# Mutating a minibinder against a fungal beta-propeller domain

The binder covered a patch of strands and loops on an aldos-2-ulose dehydratase beta-propeller domain-containing protein from Hypocreomycetidae. This surface offered exposed backbone for strand pairing, with hydrophobic and charged side chains alongside.

Target sequence: MSPPTISEPSFGSNIIEDKRSDGYWVETFHFDKEDPVPGIITSGLVSGEIEFIDNPIAVHAASEKAGTNGYHNPEVTQPWTKHLIGKFDSPVAVVACDITKNGLMDLIICHTYGPFMLKCDMAGGWVSWLENPGRDKLGDGKWKERKIGRWPAMHRMKAGYFTQKSFLEVVAASVVRGEADKVSPIMVMC

Starting 64-residue minibinder: MRRRRVRVRIIRLDPAAPDPDAGRELVVEVPADAPDRTLVAAWRDGDDLVLSFLGGGDVVVPLR

The predicted pose of the binder on its target:
């Protein structure tokens, strides 16, 4: 007689969004460091839309702290609210980071890349900072954009502290198809 | 072995002095036979910046 086995864990699923045919980017997004759970950032490469899809559990926690509503705990299966962050030409990368150290996660985005990444528009693309407005202004419209710079074929970015610890930095790498496709002398990278 | 170049920029995000156009550009070389030049990770290890590319090995950039 073998001992009883413990059942394998089961997992449920919840569809939050299934209508974005041009989806390009999706990741979790912890809008406010005080939120108990993240929401979701999504983008569409053709539409150029970047959206924040807010987790109802985080919305409820924020309303409790503000003293506006706390009658019951929400379920993750309740409807999630979508907020348009902005519309950009060909947004190819999104990075979340708290630039001002106020606990609100901002976005750094790579956009205005052009209709075809492989062709790299001559001016390159913009890298922009989208300032998180906070929950009390989340419904007021698009996030404020601050353009950082324009570089050819800017593609992927990572946030962190790389050269100093006083301010966040972004390491941004381009897909330089023309220059990167040229044959270079062979060098060993060790 | 062929080498390909990837332009990498370190951009300081100083909210009190918003001149984010000031950036430090690095040109790093990755093996030409790497299947992709997509940056997938970056971190600091001691005095080095480590860059990891999709399908390629890590590239170590001294910061001193």
């Amino acid at each position: 007689m073998s001992p009883p086995t413990i059942s394998e864990p089961s997992f449920g699923s919840n569809i939050i969004e299934d209508k974005r045919s041009d989806g390009y980017w999706v990741e979790t997004f912890h809008f406010d460091k005080e939120d108990p759970v993240p929401g979701i950032i999504t983008s569409g490469l053709v539409s150029g839309e970047i959206e924040f899809i807010d987790n109802p559990i985080a919305v409820h926690a924020a309303s409790e702290k503000a003293g506006t509503n706390g009658y019951h705990n929400p379920e993750v299966t309740q409807p999630w609210t979508k907020h348009l962050i902005g519309k950009f030409d060909s947004p190819v990368a999104v990075v979340a980071c708290d630039i001002t150290k106020n606990g609100l996660m901002d976005l750094i985005i790579c956009h205005t890349y052009g209709p075809f990444m492989l062709k790299c528009d001559m001016a390159g693309g913009w890298v922009s900072w989208l300032e998180n407005p906070g929950r009390d202004k989340l419904g007021d419209g698009k996030w404020k954009e601050r353009k950082i710079g324009r570089w050819p074929a800017m593609h992927r970015m990572k946030a962190g502290y790389f050269t100093q610890k006083s301010f966040l930095e972004v390491v941004a790498a381009s897909v330089v198809r023309g220059e990167a496709d040229k044959v270079s002398p062979i060098m060993v990278m060790c | 072995m062929r080498r390909r170049r990837v332009r990498v920029r370190i951009i300081r995000l100083d909210p009190a002095a918003p001149d984010p156009d000031a950036g430090r550009e690095l040109v790093v070389e990755v093996p030409a036979d790497a299947p992709d030049r997509t940056l997938v990770a970056a971190w600091r290890d001691g005095d080095d910046l480590v860059l990891s590319f999709l399908g390629g090995g890590d590239v170590v950039v001294p910061l001193r």

The binder's second strand and adjoining loops hydrogen-bonded to the backbone of target L168, V170, A172 and S174, while its fourth strand lay against target K158 and F162. All structures and outcomes were computed, with nothing measured in a laboratory. Each step mutated the reference, the best design up to that point.

## 1. R9L/P20E/G56A/V61T

Predicted engagement of the target by the R9L/P20E/G56A/V61T variant intensified, making it the reference. On the binder's second strand, L9 kept the backbone bond to target A172 but packed on target R150 and M154 instead of W151. Leucine plausibly suited those greasy side-chain stretches, though its contribution was not isolated. P20E gave up a loop contact with target I148, and the other mutations made no lasting contact.

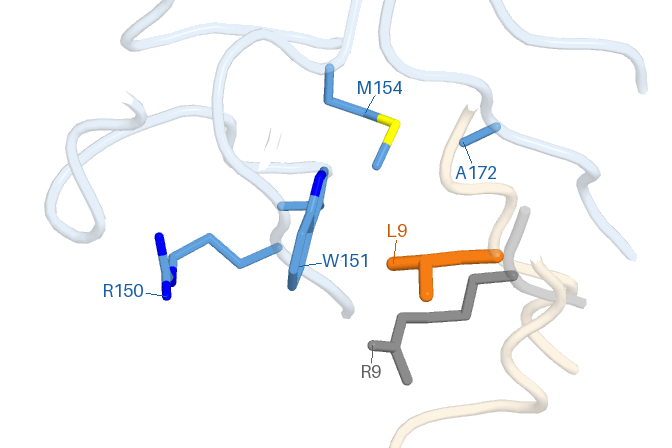
R9L beside target R150, W151, M154 and A172, with the old side chain gray, the new one orange and the target blue. Dashes in these pictures mark polar contacts in a single prediction; the text follows the consensus of the predictions, so the two can differ.

## 2. L9M/R12I/D14Q/L63N

Introducing L9M/R12I/D14Q/L63N sharply lowered predicted affinity. No reliable bound structure emerged. In the reference, binder R12 and D14 both leaned on target F167, so disturbing them together with L9 may have loosened the pairing strand.

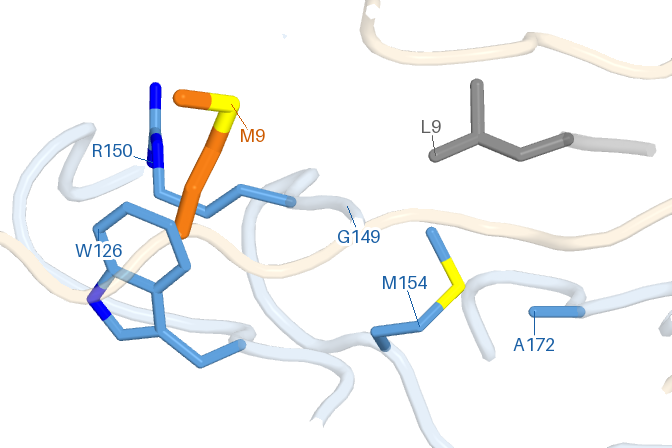
L9M overlaid on the earlier pose, near target R150, M154 and A172.

## 3. V6I/I11Y/R12D

Modelled binding after V6I/I11Y/R12D was on par with the reference, which stayed. Binder Y11 packed on target I148, G149 and V170 and added a hydrogen bond to the R150 backbone. Binder D12 still touched target F167 but sat near the like-charged E169, so a gain and a penalty may have cancelled.

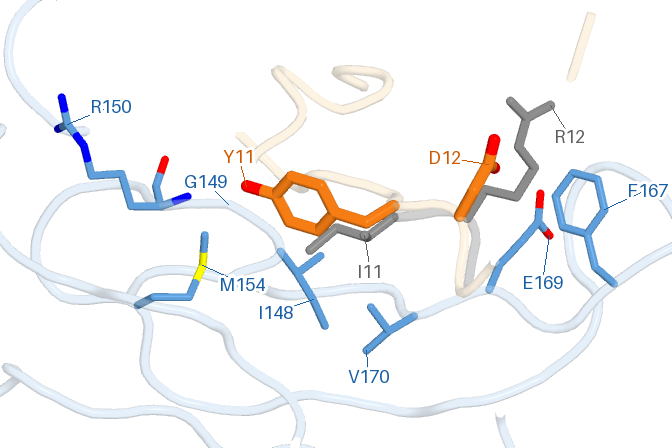
I11Y and R12D with target I148, R150, F167 and E169.

## 4. R5P/V6P/W43R

With R5P/V6P/W43R, the predicted result was a large loss of binding. The model could not place the binder confidently. Binder R5 had packed on target V183, while V6 and W43 only grazed the target. Consecutive prolines may have distorted the backbone leading into the pairing strand.

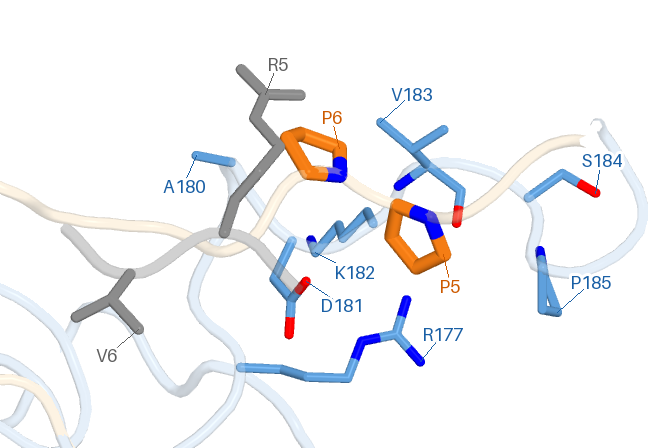
R5P and V6P overlaid on the earlier pose, near target R177 and V183.

## 5. R12W/A42F/F53Y

The computed outcome of R12W/A42F/F53Y was a severe loss of binding, with no trustworthy complex. Binder A42 had sat against target K158 and F162, and binder F53 against target A173. Enlarging these residues could have crowded the interface, although R12W might also have contributed.

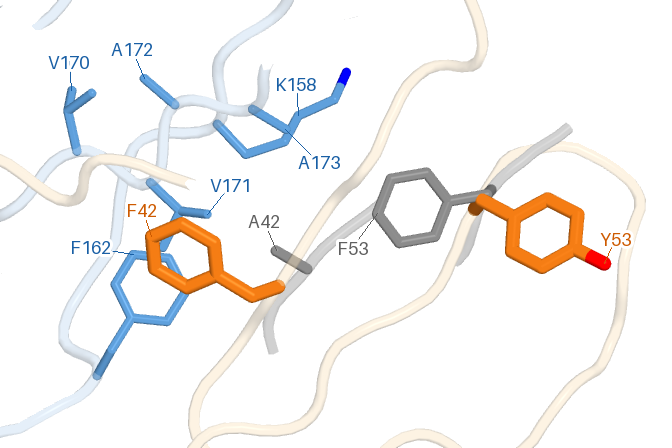
A42F and F53Y overlaid on the earlier pose, near target K158, F162 and A173.

## 6. L9W/I10Q

Predicted binding, given L9W/I10Q, dropped steeply. Binder W9 packed on target W151 and M154 but left R150. Binder Q10 hydrogen-bonded to target E169, yet lost isoleucine's packing on target F162, T163, E169 and V171. A neutral hydrogen bond may have been poor compensation.

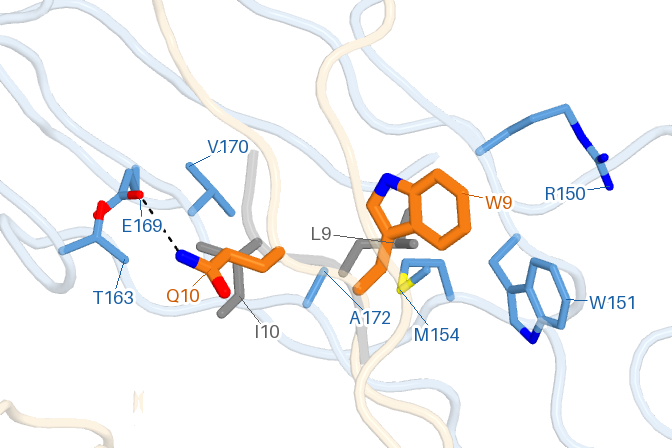
L9W and I10Q with target W151, M154, T163 and E169.

## 7. R7F/P15H/L51I

Modelled engagement by the R7F/P15H/L51I variant persisted essentially unchanged, and it was not kept. Binder F7 retained the backbone bond to target S174 and packed on M154 as well as W151. Binder H15 traded contact with target F167 for a hydrogen bond to the I99 backbone. Both loop positions apparently had room for these rings.

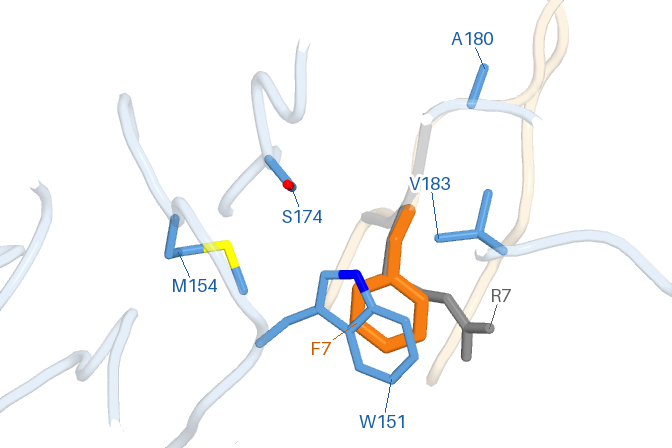
R7F beside target W151, M154 and S174.

## 8. R37I/A41D

Introducing R37I/A41D left predicted affinity about level, so the reference stood. Binder I37, like the arginine, merely brushed target V175 and V176. Salt bridges appeared from binder D41 to target K158 and from binder D36 to target R177. Such pairs can add little when water competes for the charges.

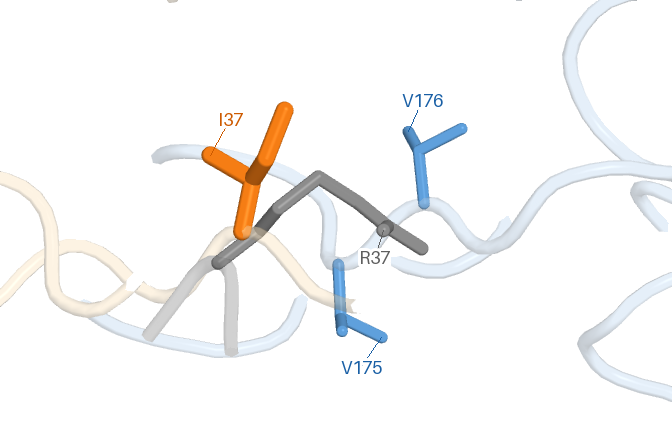
R37I beside target V175 and V176.

## 9. R12E/A42V

Computed binding after R12E/A42V was worse than the reference. Binder E12 lost the packing on target F167 and approached the like-charged E169, while binder V42 added contact with target V171. Repulsion or crowding could have been responsible, although an acid at position 12 had been tolerated in step 3.

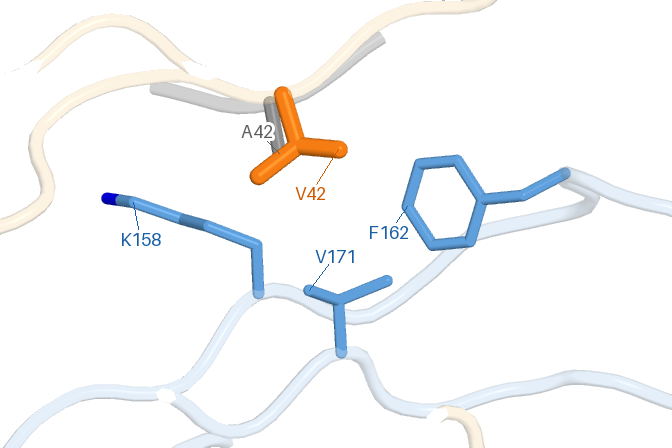
A42V beside target K158, F162 and V171.

## 10. R44W/F53I

With R44W/F53I, the model predicted a heavy loss of binding and found no dependable pose. Binder R44 had packed on target F162 and hydrogen-bonded to its backbone, a reach that tryptophan probably could not reproduce. F53I also shrank the binder side chain facing target A173.

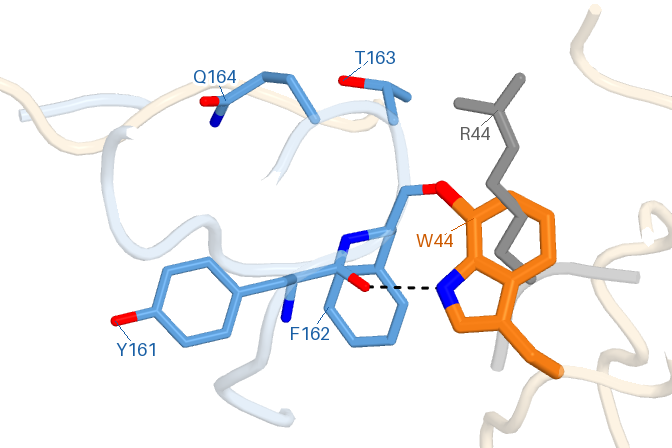
R44W beside target F162 and T163.

## 11. L9D/L13F/A42E/L51K

The predicted outcome of L9D/L13F/A42E/L51K was a major loss of binding. The binder's placement became uncertain. Charges replaced nonpolar binder residues facing target M154, F162 and V171, and burying charge is costly. Phenylalanine may also have overfilled the site that binder L13 occupied among target I99, I108 and L168.

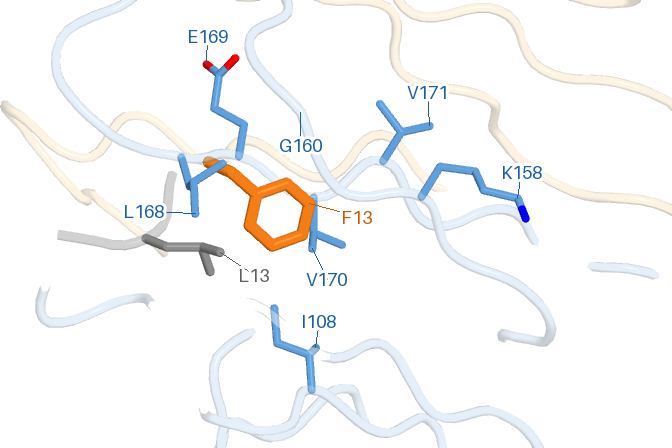
L13F overlaid on the earlier pose, near target I108, L168 and V170.

## 12. R5P/I11Y/A16D

Predicted binding, given R5P/I11Y/A16D, rose, and this variant became the reference. Where isoleucine had packed on target V127 and I148, binder Y11 again covered I148, G149 and V170 and bonded to the R150 backbone. Binder P5 lost contact with target V183, and D16 made no stable contact. Tyrosine's ring and hydroxyl offered the likeliest explanation, though I11Y was never tested alone.

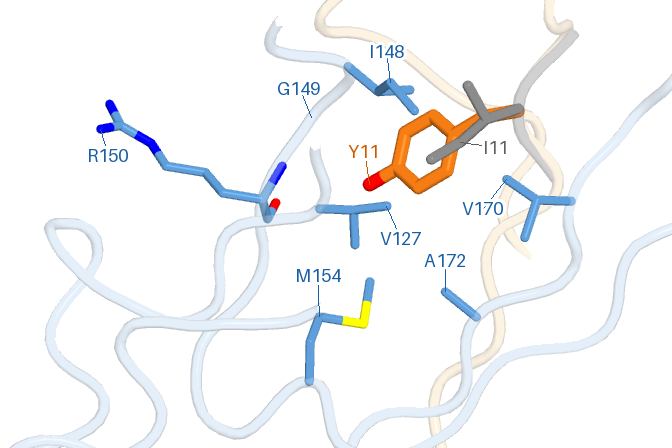
I11Y among target I148, G149, R150 and V170.

## 13. V6P/R12L/W43R

Computed engagement by the V6P/R12L/W43R variant waned. Binder L12 kept contact with target F167 and added Q164, while P6 and R43 stayed marginal. Elsewhere, binder I10 lost its packing on target T163, and binder L39 on target K158. The variant shared P5, P6 and R43 with step 4, suggesting that this combination was unhelpful.

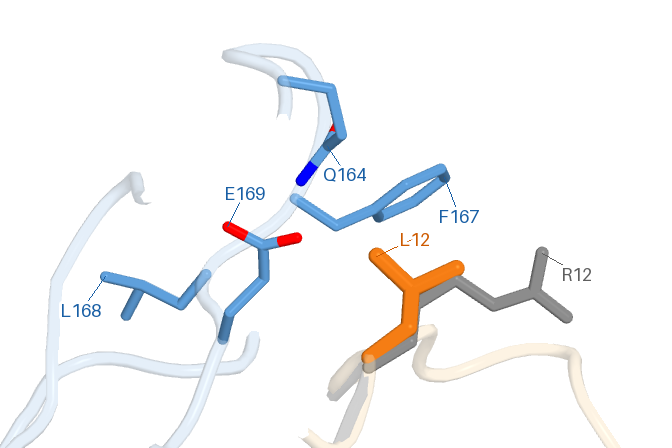
R12L beside target Q164, F167 and E169.

## 14. I10K/V40N

Introducing I10K/V40N raised predicted affinity, giving a new reference. Binder K10 preserved packing on target E169 and V171, formed a salt bridge with E169 and hydrogen-bonded to T163. Unlike glutamine in step 6, lysine offered both a long hydrocarbon stem and a complementary charge, which may explain the gain. Binder N40 retained valine's backbone bond to target K158, and its share of the effect was unresolved.

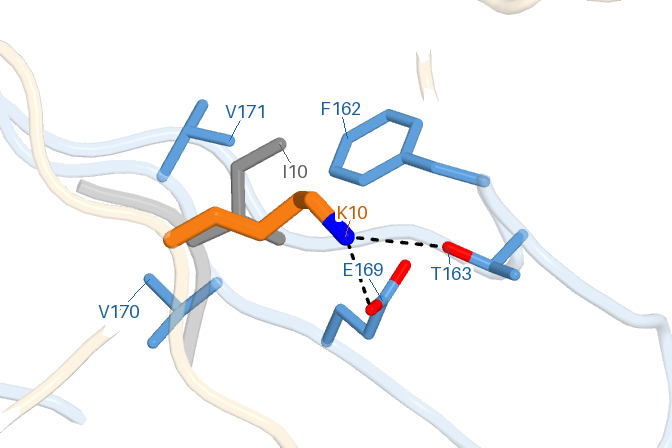
I10K beside target T163, E169 and V171.

## 15. R12L/A22Q

Modelled binding after R12L/A22Q was far worse than the reference. Binder L12 still packed on target F167, and binder Q22 gained a backbone bond to target I148. Binder K10 and R44 lost their hydrogen bonds to target T163, but the contacts did not explain so large a fall.

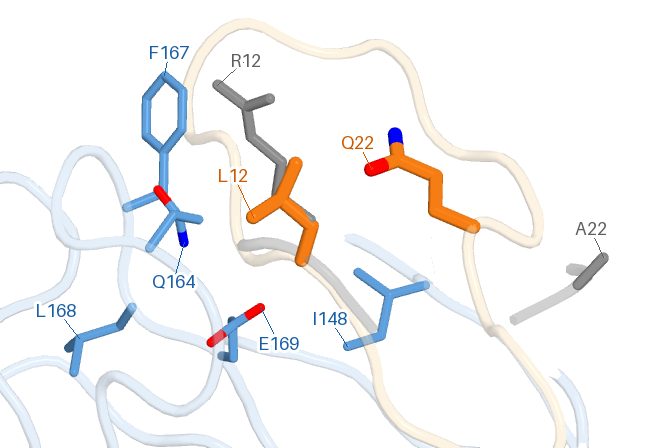
R12L and A22Q with target I148, F167 and E169.

## 16. P5D/P15L/L63F

With P5D/P15L/L63F, the expected result was a large loss of binding, and no credible pose was found. Binder P15 had nestled against target I99, T100 and W129, and binder L63 against target F162 and T163. Either replacement may have fitted poorly, though step 7 suggested that proline was not essential at position 15.

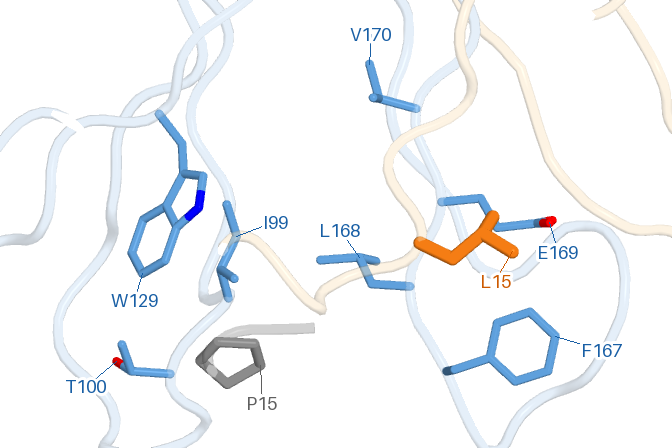
P15L overlaid on the earlier pose, near target I99, T100 and W129.

## 17. R4H/L13N/N40S/A42V

The computed outcome of R4H/L13N/N40S/A42V was a steep loss of binding, without a well-defined complex. Binder L13 had packed among target I99, I148, L168 and V170, hydrophobic surroundings likely to suit asparagine poorly. A42V had also appeared in a weaker variant at step 9, so the cause remained uncertain.

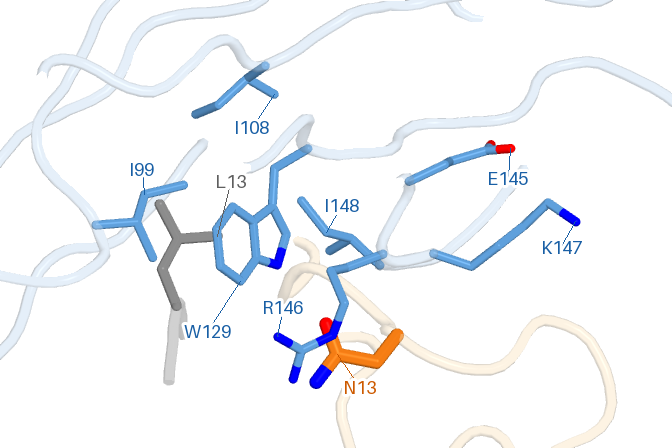
L13N overlaid on the earlier pose, near target I99, I108 and I148.

## What this target wants from a binder

The best design came from step 14 and carried the mutations of steps 1, 12 and 14. Its interface was confidently modelled, and its predicted binding was far better than the starting design's.

Final sequence: MRRRPVRVLKYRLDPDAPDEDAGRELVVEVPADAPDRTLNAAWRDGDDLVLSFLGAGDVVTPLR

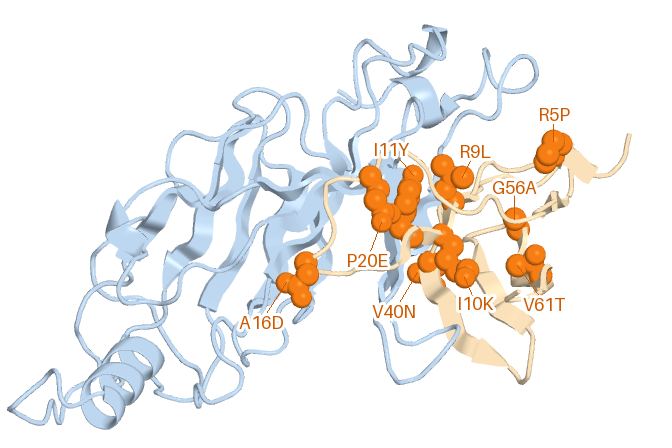
The final complex, with the target pale blue, the binder pale orange and side chains that differ from the start as orange spheres.

The predictions favored a binder strand paired with the target backbone from L168 to S174. Along it, they favored leucine at position 9 against target M154, lysine at 10 beside target E169, and tyrosine at 11 over target I148 and G149. Leucine at 13 filled the hydrophobic site near target I99 and L168. Arginine at 12, against target F167, was never bettered. On the fourth strand, the preferred designs kept a small alanine at 42 and an arginine at 44 that reached the backbone of target F162 and T163.

The predictions disfavored variants with larger residues at binder position 42, replacements for L13 or F53, consecutive prolines at 5 and 6, or charges on nonpolar contact sites. Added salt bridges or hydrogen bonds did not guarantee a predicted gain. Because mutations always came in groups, each single-position preference remained an inference.